# Editing a nanobody against CqsS

The target was CqsS from Pseudomonadota, a sensor kinase/phosphatase that detects the quorum-sensing signal CAI-1. The site consisted of helices and neighboring loops, with both nonpolar and charged side chains.

Target sequence: MPPLQQKPQQVLVVDDNKSVGDAFAALLDKLGYQHELCDSPERALQKLLRRPYDALLLDLQMPGIDGAALARQLRNRRGPNRHVPIIGISAYTPEQLTADQRALFDNYLMKPVRLDALSSALAEVFPAKD

Starting nanobody: QVQLVETGGGLVQAGGSLRLSCAASGNIDSLLLWGWFRQAPGKQRELVAAITIFDSTDYADSVKGRFTISRDNTKGSVYLQMNSLKPEDTAVYYCAASRAVDDPYDYDYWGRGTQVTVSS

Predicted starting complex, target first:
């Protein structure tokens, strides 16, 4: 009889801005999630190919790097995170994304991210308890 | 488990161009970083250009504006377009690839090299 959600779920945060990453870490700590911070999509993909995570928080507009490219690489590969829930994070509205970009994400958050919005977004991407 | 084979080297006059190719075979889906290195006789091997799985590039100062690294995502092939060649570019050029991005000088796999000779 395995109790659901008794073990802390592991969230990977990909954002090249240290202050934003630290703010996410603090919010995730308050919500009871374990987390890792990663400041580049290359390092994130390396981690994602090597071990499983329960969700990915992904900044969509990192300078010089398209966050959607990371999501595409992950979905097009075999590995422990091919189907990991991805929450896209941006300072821009969803209308500024193409339909193809929006389809890569399981949920979407606008910066600045509040605790209640993050909590709801993560709850929506995790499987419901039976 | 990955093999790399360079082609396109040769003799060229100063001011000329060459295009090097690197074909990868084996477990190429694990690769995240590619580089071209060169080594002239009696000198240390140096990084010339690097490209990541997300096409982020970096170049040695001595080749910026003259050399361009690129890759074919579907084949895992990597290229080095070398323009405005100088006698100082004479070296054996090596293709390298890595499963990690932590150290830009520590690559998992290496080709055997191809000679580039630039005459005055």

Nothing was tested at the bench; all structures and effects on binding are computed predictions. Residues are numbered sequentially along each chain, not by an antibody scheme. Each variant was built from, and compared with, the best design so far, called the parent sequence.

## Phe54Leu

The nanobody's Phe54, in CDR2, lay against the target's Pro41, Glu42, Leu45, Ala69, Leu70 and Gln73. The predicted effect of replacing it with leucine: unfavorable for binding.

Leucine reached only Pro41, Glu42 and Ala69, and the nanobody's Leu32 lost touch with Leu45. The smaller side chain probably left this largely nonpolar pocket underfilled. Phe54 stayed.

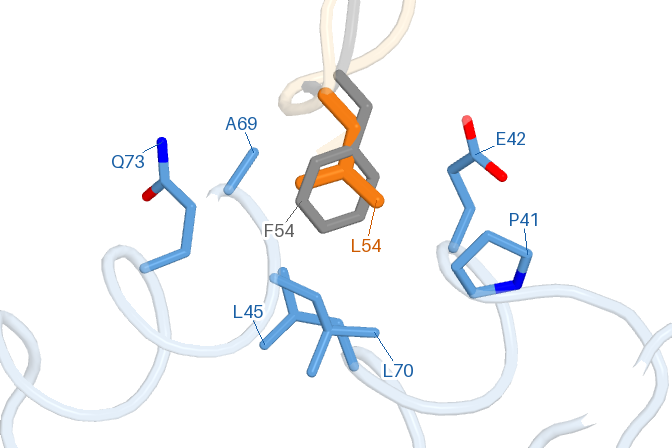
Phe54Leu, with the old side chain in gray, the new one in orange, and target Pro41, Glu42, Leu45, Ala69, Leu70 and Gln73 in blue. Here and below, any dashes link polar atoms that lie close in one sampled model; a bond that most other predictions lack is treated as absent in the text.

## Thr52Lys

Thr52, also in CDR2, touched the target's Glu42 and hydrogen-bonded to it. If I had to sum up the prediction for Thr52Lys in a word, it'd be neutral.

Lysine rested against Glu42 without the hydrogen bond, while the nanobody's Ile53 and Asp102 gained packing with target Glu42 and Arg43, respectively. Gains and losses may have canceled. The edit was not kept.

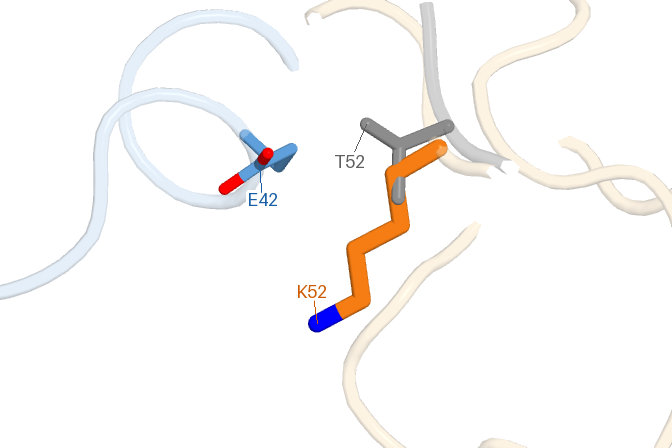
Thr52Lys beside target Glu42.

## Val101Met

In CDR3, Val101 sat against the target's Glu42 and Arg43, and its backbone hydrogen-bonded to Gln46. Val101Met was predicted to be strongly unfavorable for binding.

The variant could not be placed reliably on the target. Perhaps the longer methionine did not fit where compact valine had. Valine was retained.

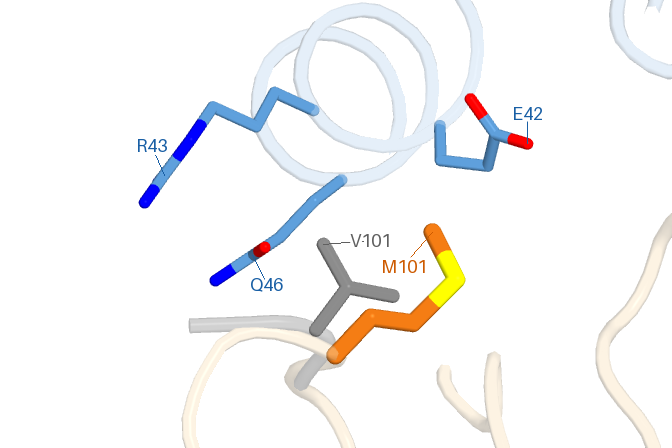
Val101Met with target Glu42, Arg43 and Gln46.

## Ala100Asp

Ala100 of CDR3 only grazed the target's Gln46 and Arg50. The computed effect of Ala100Asp: favorable for binding.

Aspartate made equally little contact. Elsewhere, the nanobody's Ile53 reached target Gln73, while its Asp102 lost a hydrogen bond to Gln46. A negative charge near Arg50 may have helped, but the contacts offered no clear explanation. This variant became the parent sequence.

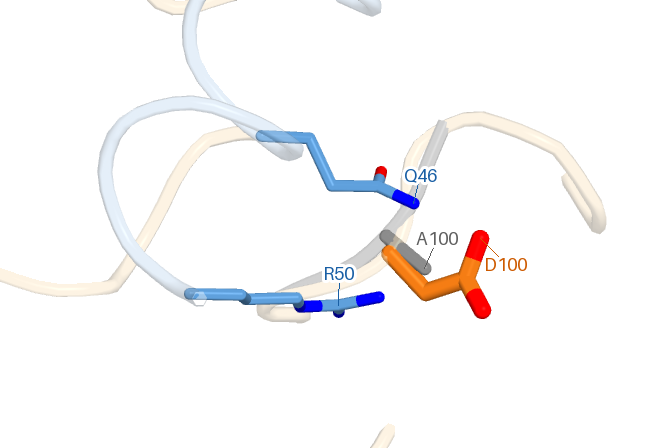
Ala100Asp near target Gln46 and Arg50.

## Phe54Leu in the Asp100 background

The nanobody's Phe54 now touched target Ile65 as well as its earlier partners. In a word, the prediction for Phe54Leu here was worse.

Leucine missed Leu45 and Ile65, and the nanobody's Leu32 again parted from Leu45. A new hydrogen bond from the Ile53 backbone to target Gln73 apparently could not make up for the lost packing. The edit was dropped.

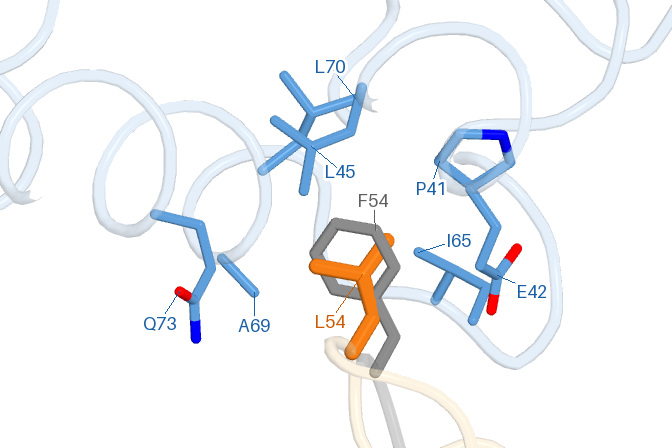
Phe54Leu among target Pro41, Glu42, Leu45, Ile65, Ala69, Leu70 and Gln73.

## Thr52Asn

This edit put an amide in place of the CDR2 threonine that touched and hydrogen-bonded to target Glu42. Thr52Asn was modelled as unfavorable for binding.

Asparagine preserved both interactions, so the contacts did not explain the decline. The parent sequence was unchanged.

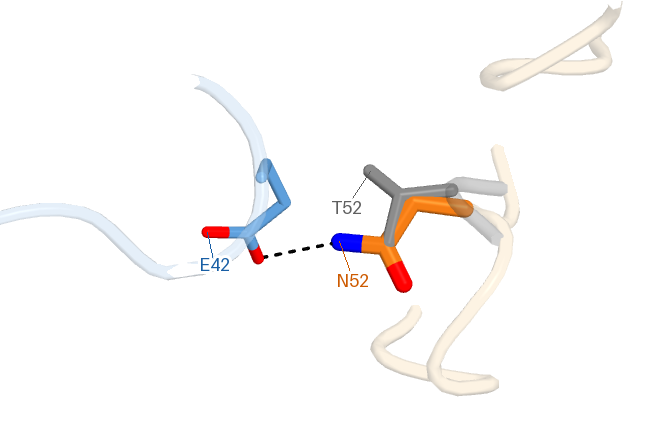
Thr52Asn next to target Glu42.

## Leu32Val

Leu32, in CDR1, leaned on the target's Leu45 and Gln46. The expected effect of shortening it to valine: unfavorable for binding.

Valine held Leu45 but lost Gln46. The nanobody's Asp100 settled against Gln46, and its Phe54 lost target Ile65. Leucine's extra reach likely mattered on this helix, and it remained in place.

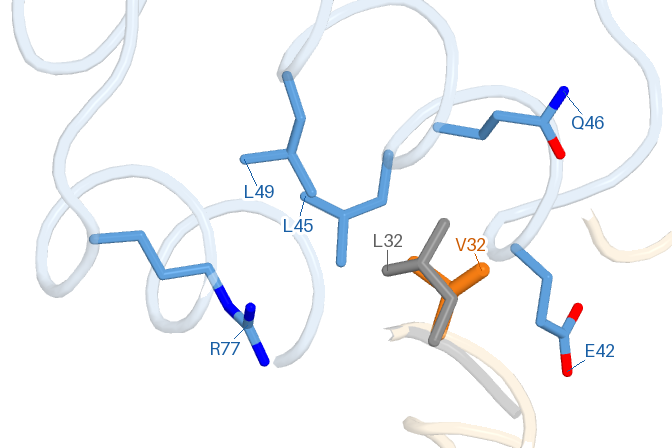
Leu32Val with target Glu42, Leu45, Gln46, Leu49 and Arg77.

## Arg99Trp

Arg99 of CDR3 hydrogen-bonded through its backbone to the target's Arg50. My one-word summary of the prediction for Arg99Trp would be neutral.

Tryptophan traded that bond for packing against Arg50, and the nanobody's Ile53 lost contact with target Leu45. The new packing may have roughly offset these losses. Arg99 stayed.

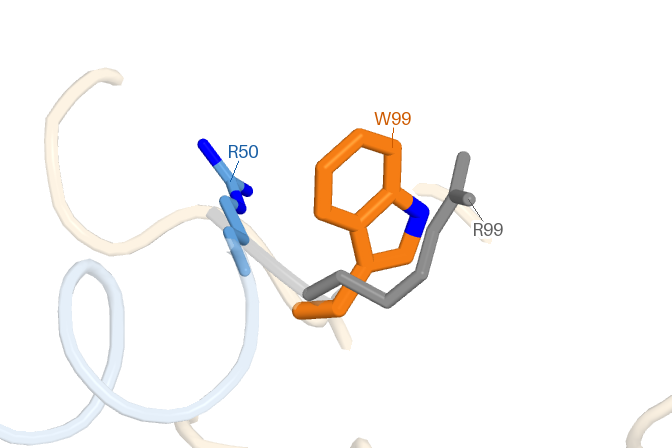
Arg99Trp beside target Arg50.

## Ser30Asn

Ser30, in CDR1, made only glancing contact with the target's Arg77. Ser30Asn was predicted to be favorable for binding.

Asparagine lay against target Leu49, so the longer side chain probably helped by covering surface that serine could not reach. It joined Asp100 in the parent sequence.

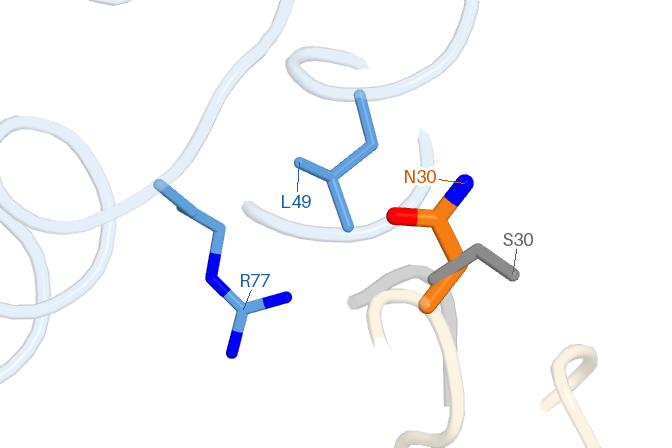
Ser30Asn with target Leu49 and Arg77.

## Leu32Asp

Here aspartate replaced the CDR1 leucine that rested on target Leu45 and Gln46. The modelled effect: strongly unfavorable for binding.

No dependable bound structure emerged. Aspartate is both short and charged, and shedding its water to sit against nonpolar Leu45 would likely be costly. The edit was discarded.

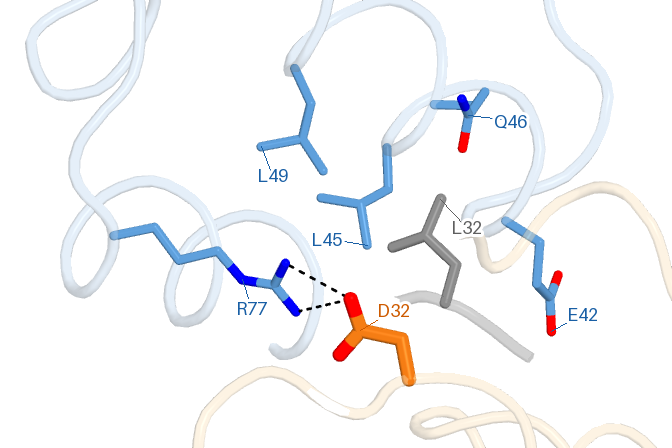
Leu32Asp with target Glu42, Leu45, Gln46, Leu49 and Arg77.

## Ser56Arg

Ser56 of CDR2 scarcely reached the target's Glu42. If I had to give the computed outcome of Ser56Arg one word, it'd be better.

Arginine formed a salt bridge with Glu42, lay against Pro41 and hydrogen-bonded to the backbone of Pro63 in a target loop. Its length and positive charge plausibly let it link helix and loop. The parent sequence now carried Asn30, Arg56 and Asp100.

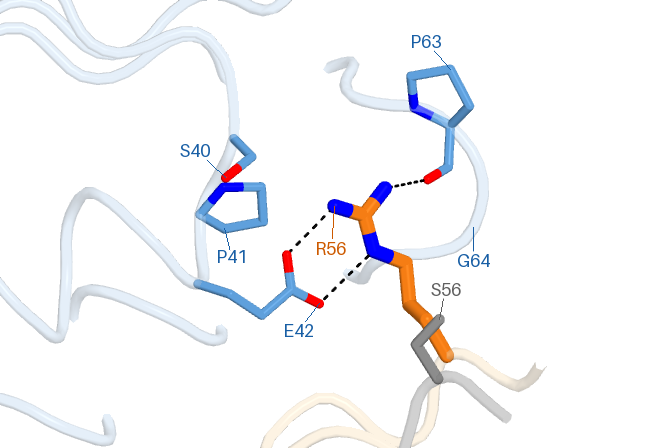
Ser56Arg with target Ser40, Pro41, Glu42, Pro63 and Gly64.

## Phe54Tyr

This edit added a hydroxyl to the CDR2 ring nestled among target Pro41, Glu42, Leu45, Ile65, Ala69, Leu70 and Gln73. Phe54Tyr was predicted to be strongly unfavorable for binding.

Tyrosine kept all those partners, although the hydrogen bond from the nanobody's Asp102 to target Gln46, which had returned in the parent sequence, disappeared. The contacts alone hardly explained so large a drop; burying a polar hydroxyl among nonpolar residues is one possible cause. Phenylalanine stayed.

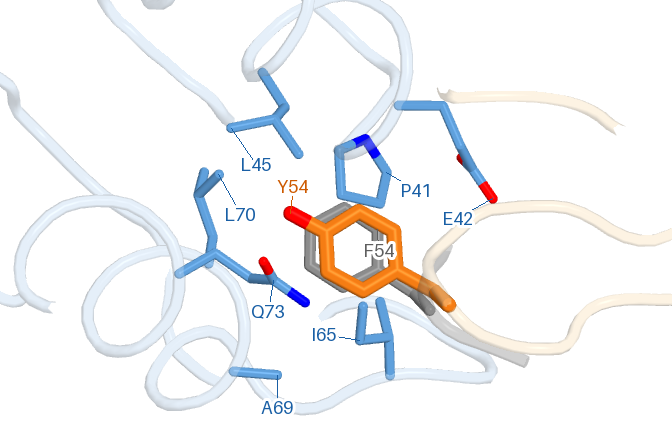
Phe54Tyr among target Pro41, Glu42, Leu45, Ile65, Ala69, Leu70 and Gln73.

## Thr52His

The nanobody's Thr52 still touched and hydrogen-bonded to target Glu42. The predicted effect of Thr52His: unfavorable for binding.

Histidine kept the contact without the bond, and nearby Arg56 came away from target Pro41. The lost bond was unlikely to be the whole reason, since lysine had lost it at no clear cost and asparagine had fared worse despite keeping it. The ring may have disturbed Arg56. The edit was set aside.

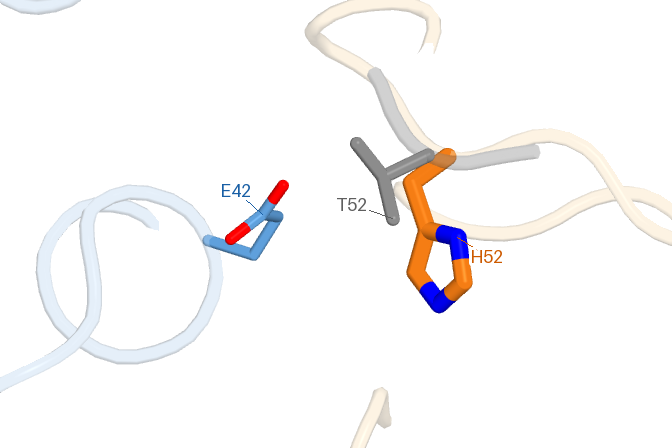
Thr52His beside target Glu42.

## Phe54Asp

Aspartate replaced the CDR2 phenylalanine in the target pocket that included Leu45, Ile65 and Leu70. Summed up briefly, the prediction for Phe54Asp was far worse.

The variant's placement was too uncertain to assign contacts. A small, charged group would presumably neither fill the pocket nor suit its nonpolar lining. The parent sequence stood.

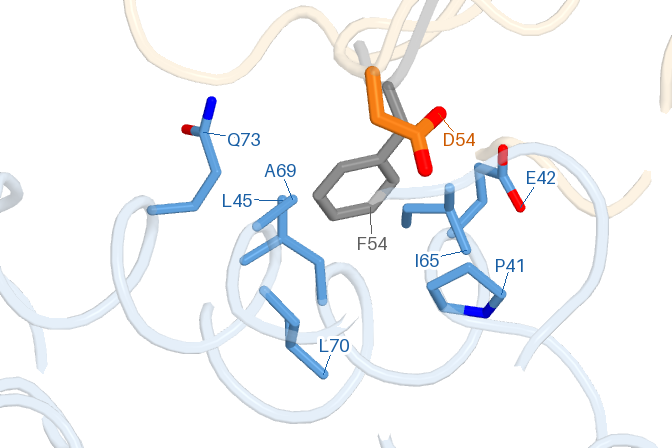
Phe54Asp, overlaid on the earlier design's pose, with target Pro41, Glu42, Leu45, Ile65, Ala69, Leu70 and Gln73.

## Phe54Val

A short, branched side chain replaced the same ring, which stretched from target Pro41 and Leu45 to Leu70 and Gln73. Phe54Val was computed to be strongly unfavorable for binding.

Valine touched only Pro41, Glu42 and Ala69. The nanobody's Arg56 shifted its packing from Pro41 to Ile65, its Ile53 backbone bonded to Gln73, and its Asp102 lost the bond to Gln46. Nonpolar character without enough bulk seemed insufficient. The edit was not kept.

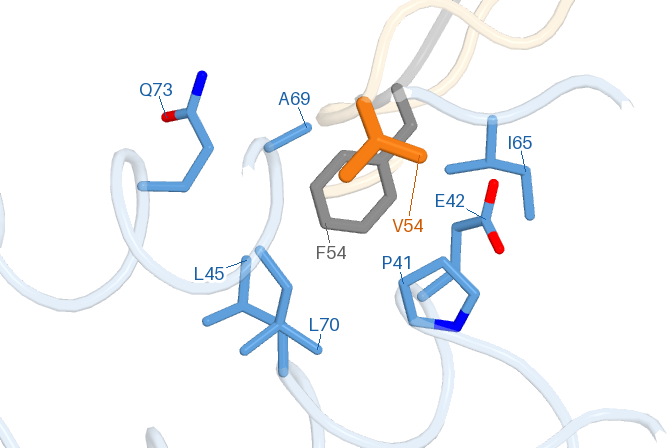
Phe54Val among target Pro41, Glu42, Leu45, Ile65, Ala69, Leu70 and Gln73.

## Ser30Asn + Ser56Arg + Ala100Asp

The best design combined these edits and was predicted to bind far better than the starting nanobody. Its interface was modelled with confidence, and in it Asn30 also hydrogen-bonded to target Arg77.

Final nanobody: QVQLVETGGGLVQAGGSLRLSCAASGNIDNLLLWGWFRQAPGKQRELVAAITIFDRTDYADSVKGRFTISRDNTKGSVYLQMNSLKPEDTAVYYCAASRDVDDPYDYDYWGRGTQVTVSS

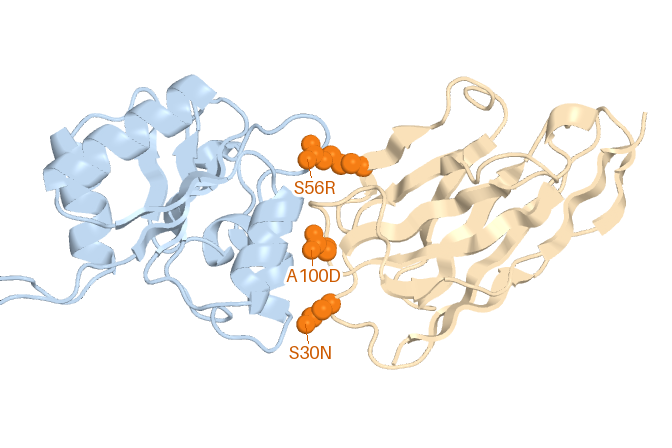
The final complex, with the target in pale blue, the nanobody in pale orange, and the side chains of Ser30Asn + Ser56Arg + Ala100Asp as orange spheres.

## What this target wants from a binder

The predictions favored a closely fitted nonpolar core on the nanobody: Phe54 in the target pocket lined by Leu45, Ile65, Ala69 and Leu70, Leu32 against Leu45 and Gln46, and Val101 against Glu42 and Arg43.

Around that core, they favored polar side chains where the binder had made little contact: long, positive Arg56 for target Glu42 and Pro63, Asn30 for Leu49 and Arg77, and Asp100 near Arg50. The binder's Asp102, never edited, supplied a salt bridge to Arg43. Nothing tried at binder position 52 surpassed threonine, though lysine was tolerated there, as was tryptophan at 99.

The predictions argued against smaller, charged or hydroxyl-bearing replacements for Phe54, shorter or acidic ones for Leu32, methionine at 101, and asparagine or histidine at 52.